# Fitting a minibinder to a Pseudomonas immunity protein

A lone lysine supplies the only positive charge in this site on a Rap1a/Tai family immunity protein from Pseudomonas. Much of the remaining surface consists of glycines, tyrosines and aliphatic side chains.

Target sequence: MKTLSACTALALAVLSHSTDVAADGNELLKACQNGIAAFESDGAQGSGYQTGYCVGVMNGVSSMTELLNGAITKEKQFCLPKTMTNIQGARVVVKYLTDHPNILHYPDGYAVLIAYQNTFPCNFKQE

Starting minibinder, 71 residues: DPVLFAYFQMSIVLSVLLMLAKEEDVNIKKLRKIYEGYKKIVEDFIKKDGKQYAPELKKQFKEIEEEFAKK

Folding the sequences together gives this model.
């Protein structure tokens, strides 16, 4: 039974020669699943590249939160918990993308932004 | 690899800035100021340790600046 061969060949052809595209939600989901596995196994599992990509993405977005919020409308702002780690951010993103496959083809930054806006809206803490 | 890690962070921030530049209800003046400040940080990275990422990062600059020109 050679059921995997045809799907594998098609997937490799599509993914191996992206012309000029930044990573999308598919790549981010895979990388953050890898990073979570690495964290949970104390580095016994996972890839340094995938983990670095996931954590770099999470840290890049979170570090810009205040500045980005200054440029978007209140309903689109996101307010991350002060104690949230990059791995906890990765878990949030993995769950969101898993639950919303319709956005997996968006650029990775947009996927994180949407996940954070929907998970951590800035509506109240009694401002 | 700290250089690769820095590239991932910068590339994602530029990607977010591009997506926001396409939004109709964004504060374009504030977004442009954020971009201009961040671009200097990225240019310094390219000059010091990130020269191998210059083609991709400069392509992202061009995309963002094209969106700003539409406004």
């Amino acid at each position: 039974m050679k059921t995997l061969s045809a799907c594998t060949a098609l997937a490799l052809a599509v993914l191996s020669h992206s012309t000029d595209v930044a990573a999308d939600g598919n790549e981010l989901l895979k990388a953050c699943q890898n990073g979570i596995a690495a964290f949970e196994s104390d580095g016994a599992q996972g890839s340094g590249y995938q983990t670095g990509y996931c954590v770099g993405v999470m840290n890049g977005v979170s570090s810009m939160t205040e500045l980005l919020n200054g440029a978007i409308t209140k309903e689109k702002q996101f307010c991350l918990p002060k104690t949230m780690t990059n791995i906890q951010g990765a878990r949030v993103v993995v769950k969101y993308l898993t639950d919303h496959p319709n956005i997996l083809h968006y650029p990775d930054g947009y996927a994180v932004l949407i996940a954070y806006q929907n998970t951590f809206p800035c509506n109240f803490k009694q401002e | 690899d700290p250089v690769l890690f820095a590239y991932f962070q910068m590339s994602i921030v530029l990607s977010v800035l591009l997506m926001l530049a396409k939004e109709e209800d964004v504060n374009i003046k504030k977004l442009r100021k954020i971009y201009e400040g961040y671009k200097k940080i990225v240019e310094d990275f390219i000059k010091k340790d990130g020269k191998q990422y210059a083609p991709e990062l400069k392509k992202q600059f061009k995309e963002i600046e094209e969106e700003f020109a539409k406004k």

Every structure and binding outcome here is a computational prediction, not a measurement.

The binder's first helix lies along the target's Gly52, Gly56 and Gly60. A binder loop then passes the target's Lys76 and Ala71, and a second helix returns over its Leu67 and Met64. Each design makes substitutions in the template, the best binder so far, and is compared with it. Substitutions are carried forward only when a design becomes the template.

## 1. Asn27 to Pro

With Asn27 changed to Pro, the binder is predicted to bind less readily. This loop residue still touches the target's Ala71 but loses their backbone hydrogen bond, plausibly because proline has no amide hydrogen. Farther away, the binder's Leu4 and Phe5 also lose contacts.

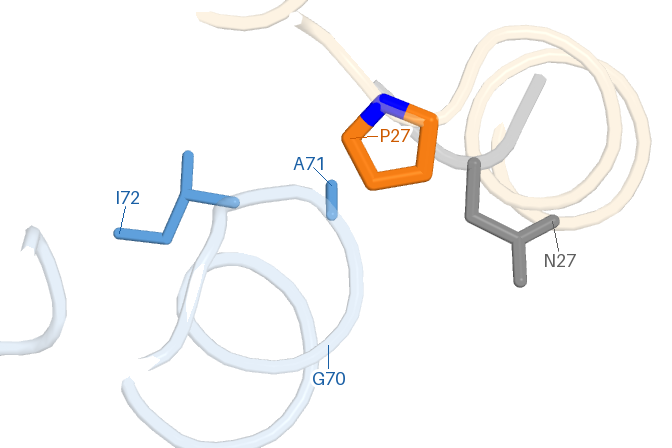
Asn27 to Pro near target Gly70, Ala71 and Ile72, with the old side chain gray, the new one orange and target residues blue. Here and below, any dashes link polar atoms that lie close in one sampled model; a bond that most other predictions lack is treated as absent in the text.

## 2. Ser15 to Ala, Glu23 to Tyr, Tyr38 to His, Glu56 to Lys

For the binder carrying these four substitutions, predicted association is strongly disfavored, and no reliable pose emerges. Tyr23 cannot keep glutamate's salt bridge to the target's Lys76, and His38 offers less surface for its Met64. The binder's Ser15 only grazes the target, and its Glu56 has no steady partner. Blame cannot be divided here.

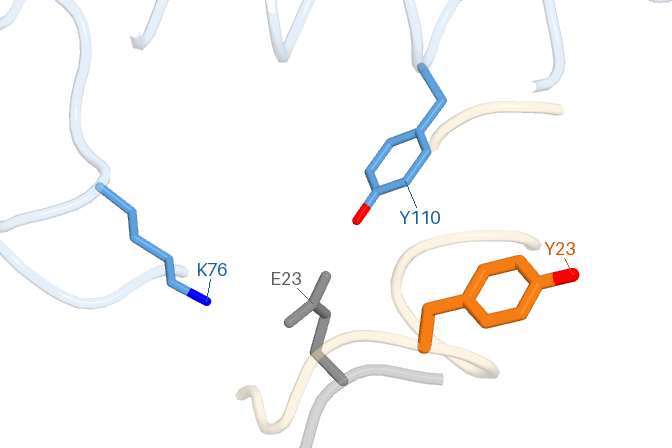
Glu23 to Tyr near target Lys76 and Tyr110.

## 3. Asn27 to Asp

Against the template, Asn27 to Asp is predicted to lose on binding. Its placement is uncertain. Aspartate adds a negative charge but could still make the backbone bond to the target's Ala71, so the original contacts do not explain the loss.

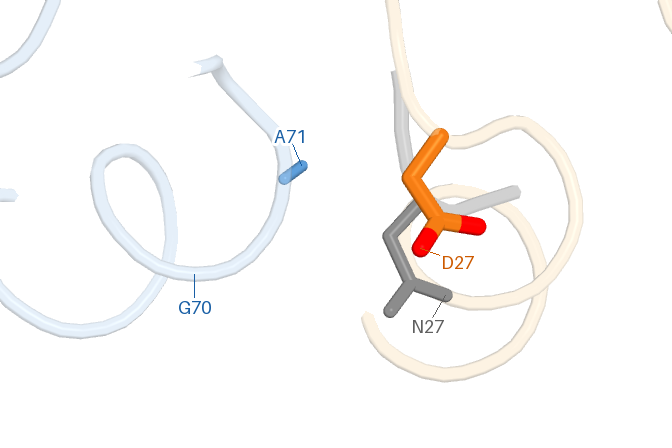
Asn27 to Asp near target Gly70 and Ala71.

## 4. Tyr38 to Val

Changing Tyr38 to Val is predicted to destabilize the complex. The tyrosine ring reaches from the second helix to rest against the target's Met64, whereas valine hardly meets it, probably because it is too short. The binder's Gln9 and Ile12 lose some packing too.

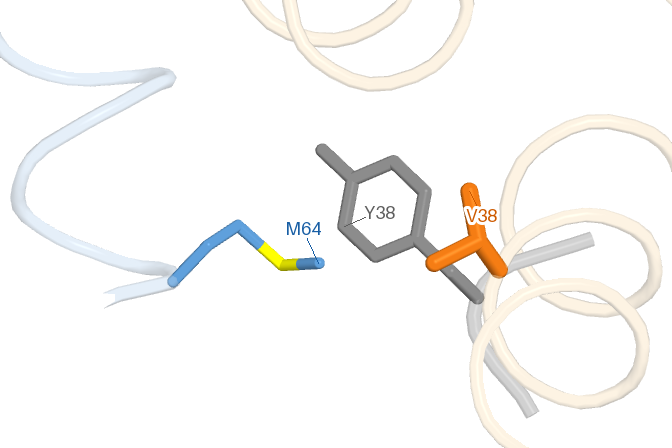
Tyr38 to Val near target Met64.

## 5. Val3 to Ala, Tyr7 to Lys, Gln9 to Lys, Asn27 to Asp

With these four substitutions, the binder is expected to bind more readily, and it becomes the template. Positions 3 and 7 have no steady target contact before or after. Lys9 lies against the target's Gly56 and Asn59, giving up glutamine's hydrogen bond to Asn59 and contact with Gly60. Asp27 keeps the backbone bond to the target's Ala71.

The contacts offer no clear reason for the gain. Asp27 loses alone yet is carried forward here, a reminder that context matters.

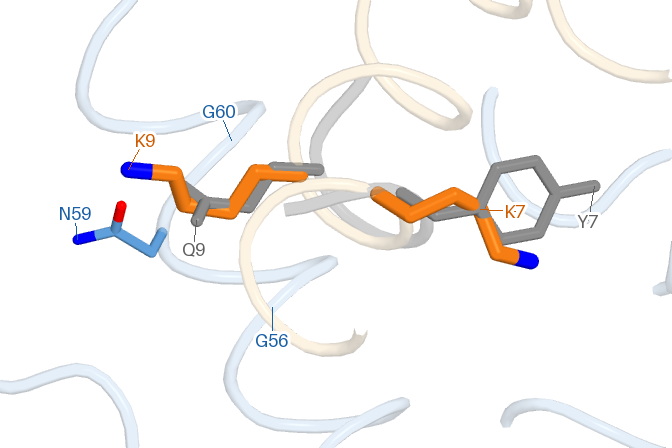
Gln9 to Lys and Tyr7 to Lys, with target Gly56, Asn59 and Gly60.

## 6. Ser15 to Ala

For the binder carrying Ser15 to Ala, association is computed to be far less favorable, with no dependable pose. Serine only brushes the target's Asp108 and Gly109. Since alanine differs just by lacking the hydroxyl, that group may matter more than its light contact suggests.

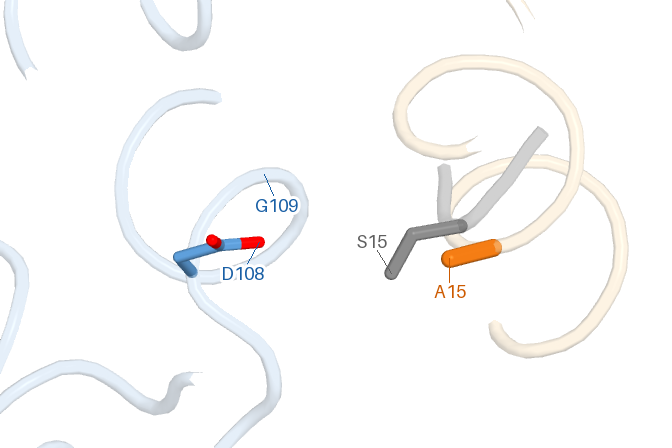
Ser15 to Ala near target Asp108 and Gly109.

## 7. Phe8 to Trp

Against the template, Phe8 to Trp is predicted to lose on binding. Both rings touch the target's Tyr49 and Tyr53, but tryptophan loses its Gly52, and the binder's Leu4, Phe5 and Lys9 shed contacts. Glycine lets a flat ring approach the backbone closely, and the larger ring may fit that hollow poorly.

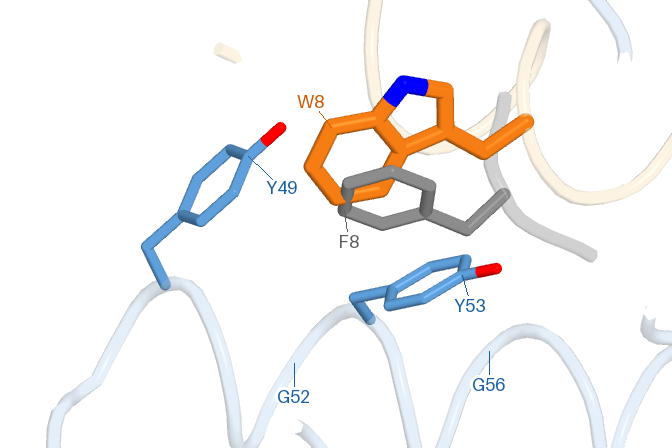
Phe8 to Trp among target Tyr49, Gly52, Tyr53 and Gly56.

## 8. Leu4 to Val, Val16 to Ala, Met19 to Gln, Tyr38 to Leu

Together these substitutions are predicted to destabilize the complex greatly, leaving its geometry unresolved. In the template, Leu4 covers the target's Tyr49, Val16 its Leu68 and Gly109, Met19 its Pro107 and Tyr110, and Tyr38 its Met64. Each replacement is smaller or more polar, so lost hydrophobic packing is a plausible shared cause.

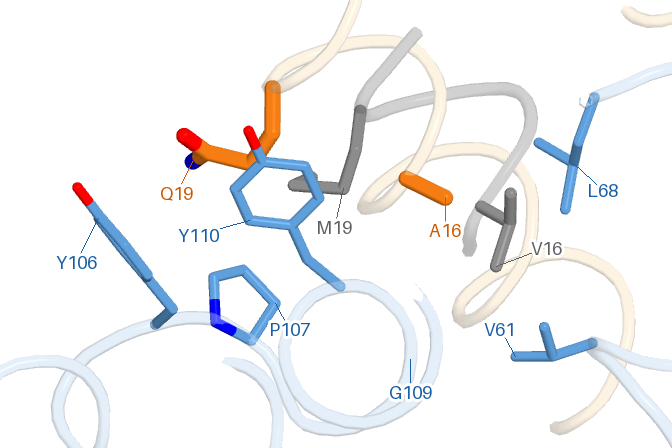
Met19 to Gln and Val16 to Ala near target Leu68, Pro107, Gly109 and Tyr110.

## 9. Leu17 to Phe

With Leu17 changed to Phe, the binder is expected to bind far less readily and cannot be placed with confidence. Leucine only skims the target's Leu68. A rigid ring might crowd the interface or the binder's own core, though the contacts cannot settle this.

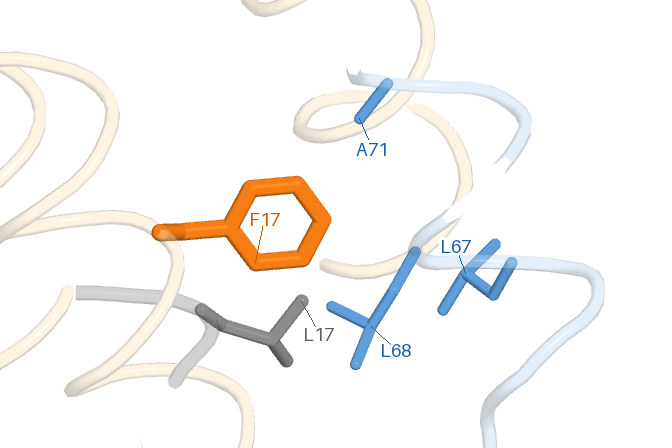
Leu17 to Phe near target Leu67, Leu68 and Ala71.

## 10. Asp25 to His

For the binder carrying Asp25 to His, modelled association is heavily disfavored, and the pose is uncertain. The loop aspartate rests against the target's Thr73 and forms a salt bridge with its Lys76. Histidine lacks the negative charge, which probably costs that pairing.

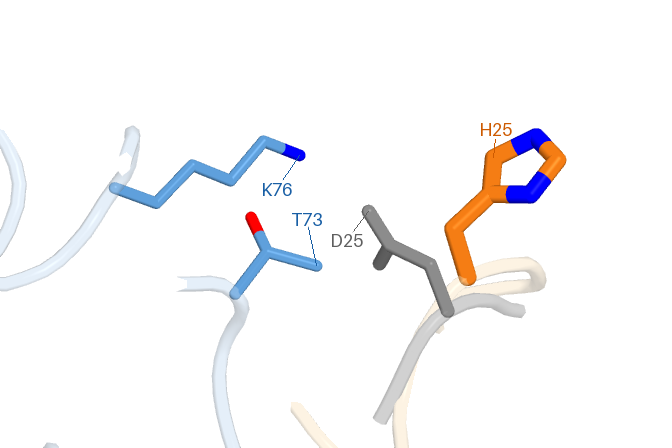
Asp25 to His near target Thr73 and Lys76.

## 11. Phe5 to Tyr, Ser15 to Ala, Val26 to Ile, Leu31 to Val

Against the template, this combination is expected to lose by a wide margin, without a trustworthy pose. Phe5 ordinarily covers the target's Val55 and Gly56, while Val26 and Leu31 touch its Ala71. Ala15 is very damaging alone, so we learn little about the other three substitutions.

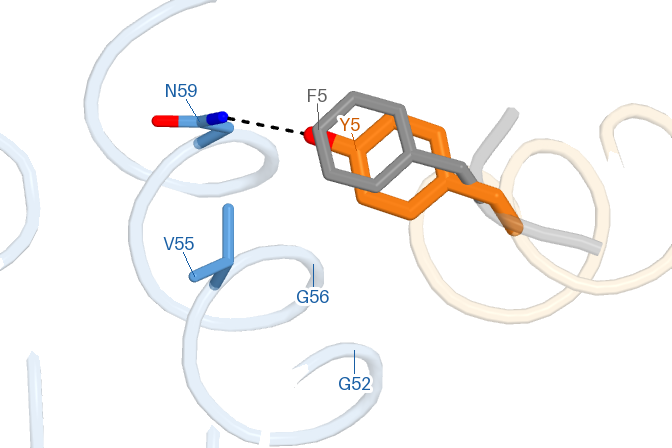
Phe5 to Tyr near target Gly52, Val55, Gly56 and Asn59.

## 12. Lys9 to Thr, Ile12 to Trp, Asp25 to Tyr, Lys30 to Gln

These four substitutions are predicted to destabilize the complex. Trp12 keeps much of isoleucine's packing, reaches the target's Met64 and hydrogen bonds to its Asp108. Tyr25 trades the salt bridge for packing and hydrogen bonds to the target's Thr73, Tyr110 and Gln117. Gln30 still touches the target's Ala71.

However, Thr9 has no steady contact, and the binder's Leu4 and Phe5 lose theirs. The new interactions apparently fail to repay the losses.

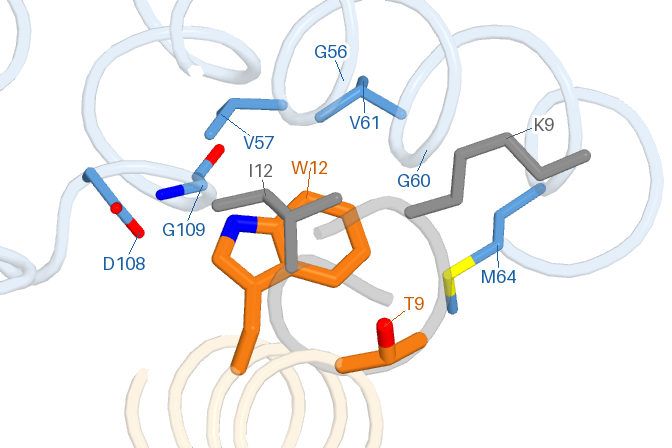
Ile12 to Trp and Lys9 to Thr near target Gly56, Val57, Gly60, Met64 and Asp108.

## 13. Ile12 to Tyr

With Ile12 changed to Tyr, the binder is computed to bind much less readily, and no convincing pose appears. Isoleucine sits mid-interface among the target's Val57, Gly60, Val61, Asp108 and Gly109. An aromatic ring may be too bulky to let the helix seat properly.

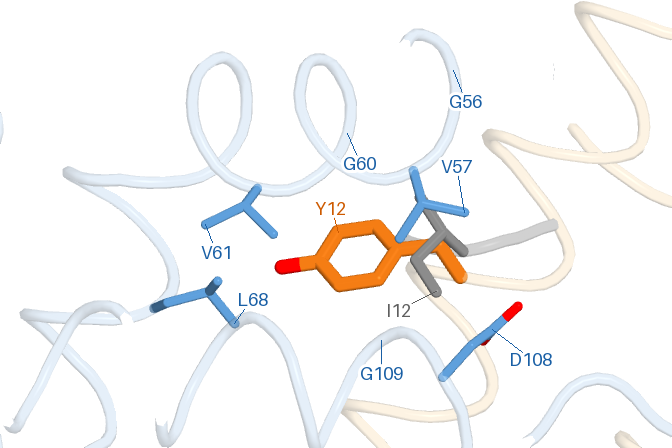
Ile12 to Tyr among target Val57, Gly60, Val61, Asp108 and Gly109.

## 14. Leu20 to Asn

For the binder carrying Leu20 to Asn, predicted association is sharply disfavored. Leucine nestles against the target's Ile72 and Leu113, while asparagine leaves both for its Leu68, and contacts shift along the helix. A polar amide is probably a poor match for this hydrophobic patch.

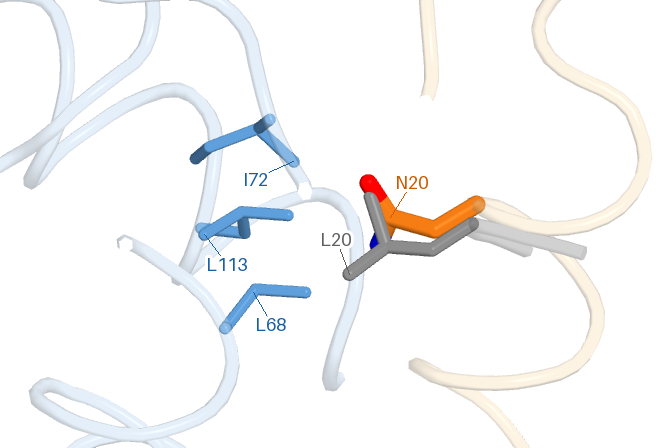
Leu20 to Asn near target Leu68, Ile72 and Leu113.

## 15. Lys30 to Leu

Against the template, Lys30 to Leu is predicted to lose heavily, with no reliable placement. Lysine lies against the target's Ala71, near the end of a target helix. Its long, charged side chain may suit the backbone carbonyls there better than branched, nonpolar leucine does.

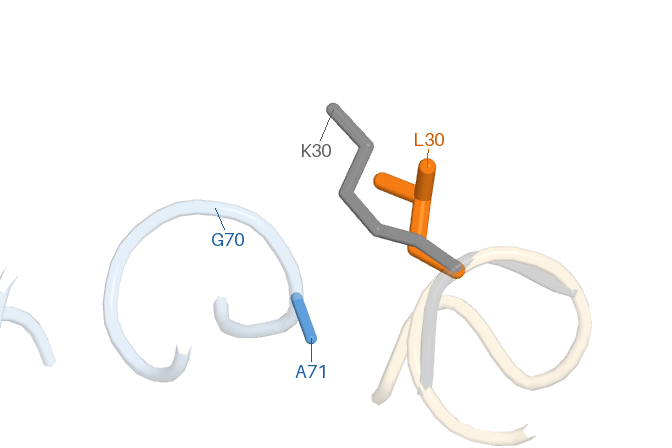
Lys30 to Leu near target Gly70 and Ala71, with the variant laid onto the earlier design's pose.

## 16. Glu23 to Gln

Changing Glu23 to Gln is predicted to destabilize the complex severely. The salt bridge to the target's Lys76 disappears, leaving only a glancing contact with its Tyr110, and the binder's Leu4, Phe5 and Phe8 lose packing. Because the two side chains are similar in shape, charge is the likely cause.

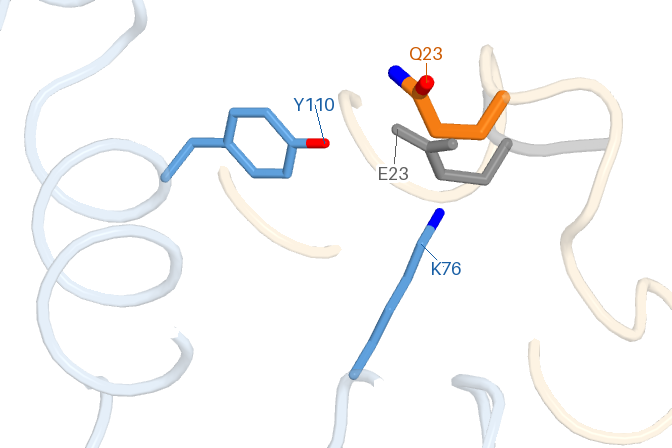
Glu23 to Gln near target Lys76 and Tyr110.

## 17. Leu4 to Phe

With Leu4 changed to Phe, the binder is expected to bind far more readily, and it becomes the template. Leucine touches the target's Tyr49, yet phenylalanine has no steady partner. The binder's Phe8 moves from that tyrosine to the target's Gly56 and Val57, Met19 gains the target's Tyr106, and Phe5 loses contacts. The benefit may come from reseating the helix, since no direct contact explains it.

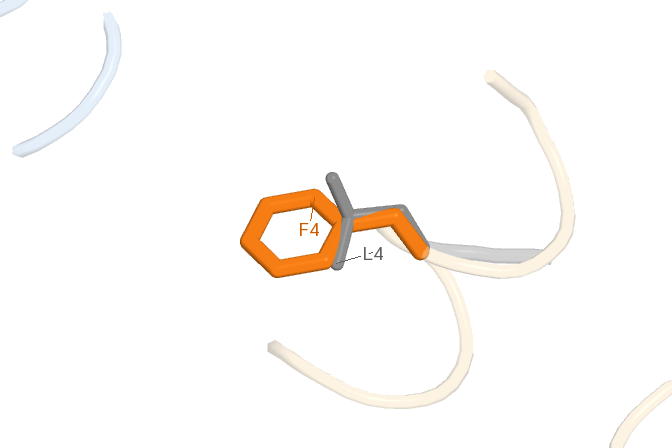
Leu4 to Phe, with the old binder laid onto the new pose and no target residue close enough to draw.

## 18. Ile12 to Gly

For the binder carrying Ile12 to Gly, predicted association is favored, making this the new template. Isoleucine by now packs only against the target's Val57, and glycine merely grazes that area. The binder's Phe4 gains the target's Tyr49 and Gly52, and Phe5 also reaches Gly52, although some contacts elsewhere lapse. Removing bulk may let the helix settle closer, consistent with the losses of the Tyr12 and Trp12 designs.

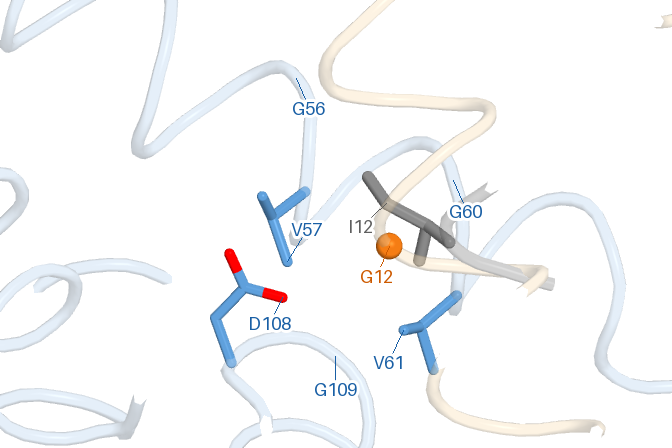
Ile12 to Gly near target Val57, Gly60, Val61, Asp108 and Gly109.

## 19. Lys9 to His, Met19 to Leu, Lys30 to Met, Ile34 to Phe

Against the template, this set is expected to lose badly, and its pose is undetermined. In the template, Lys9 lies across the target's Gly56 and Gly60, Met19 meets its Tyr106, Pro107 and Tyr110, and Ile34 touches its Leu67. Lys30 hydrogen bonds to the backbone of the target's Gly70, which methionine's side chain cannot do. That loss may contribute, but it is not isolated.

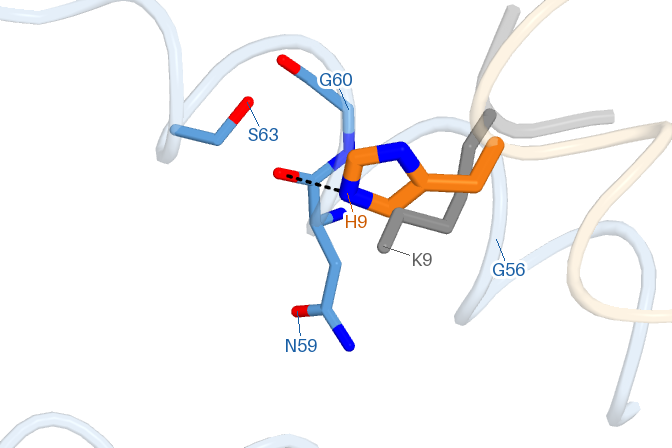
Lys9 to His near target Gly56, Asn59, Gly60 and Ser63.

## What this target wants

Design 18 is the best overall, carrying Ala3, Phe4, Lys7, Lys9, Gly12 and Asp27. Its modelled interface is confident, and it is predicted to bind far better than the starting binder.

Final sequence: DPAFFAKFKMSGVLSVLLMLAKEEDVDIKKLRKIYEGYKKIVEDFIKKDGKQYAPELKKQFKEIEEEFAKK

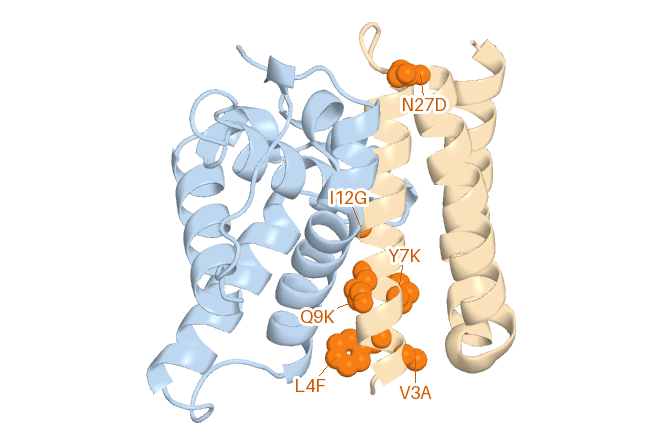
The final complex, with the target pale blue, the binder pale orange and side chains that differ from the start as orange spheres.

The predictions favor a first helix fitted closely to the target's glycine-rich face. Phenylalanines at binder positions 4, 5 and 8 cover the target's surface from Tyr49 to Gly56, while position 12 does best with glycine once Phe4 is present. Ser15 keeps its hydroxyl, which in the final model bonds to the backbone of the target's Gly109. Hydrophobic Val13, Val16, Met19 and Leu20 continue the interface, with Leu20 the most directly tested.

Beyond that helix, the models favor acids at binder positions 23 and 25 for the target's Lys76, a backbone at 27 that can bond to its Ala71, lysine at 30 for its Gly70 backbone, and a long side chain such as tyrosine at 38 for its Met64.

They disfavor neutralizing either acid, making position 20 polar, and shortening position 38. They also argue against Trp8, aromatic bulk at 12 or 17, Ala15, Pro27 and Leu30.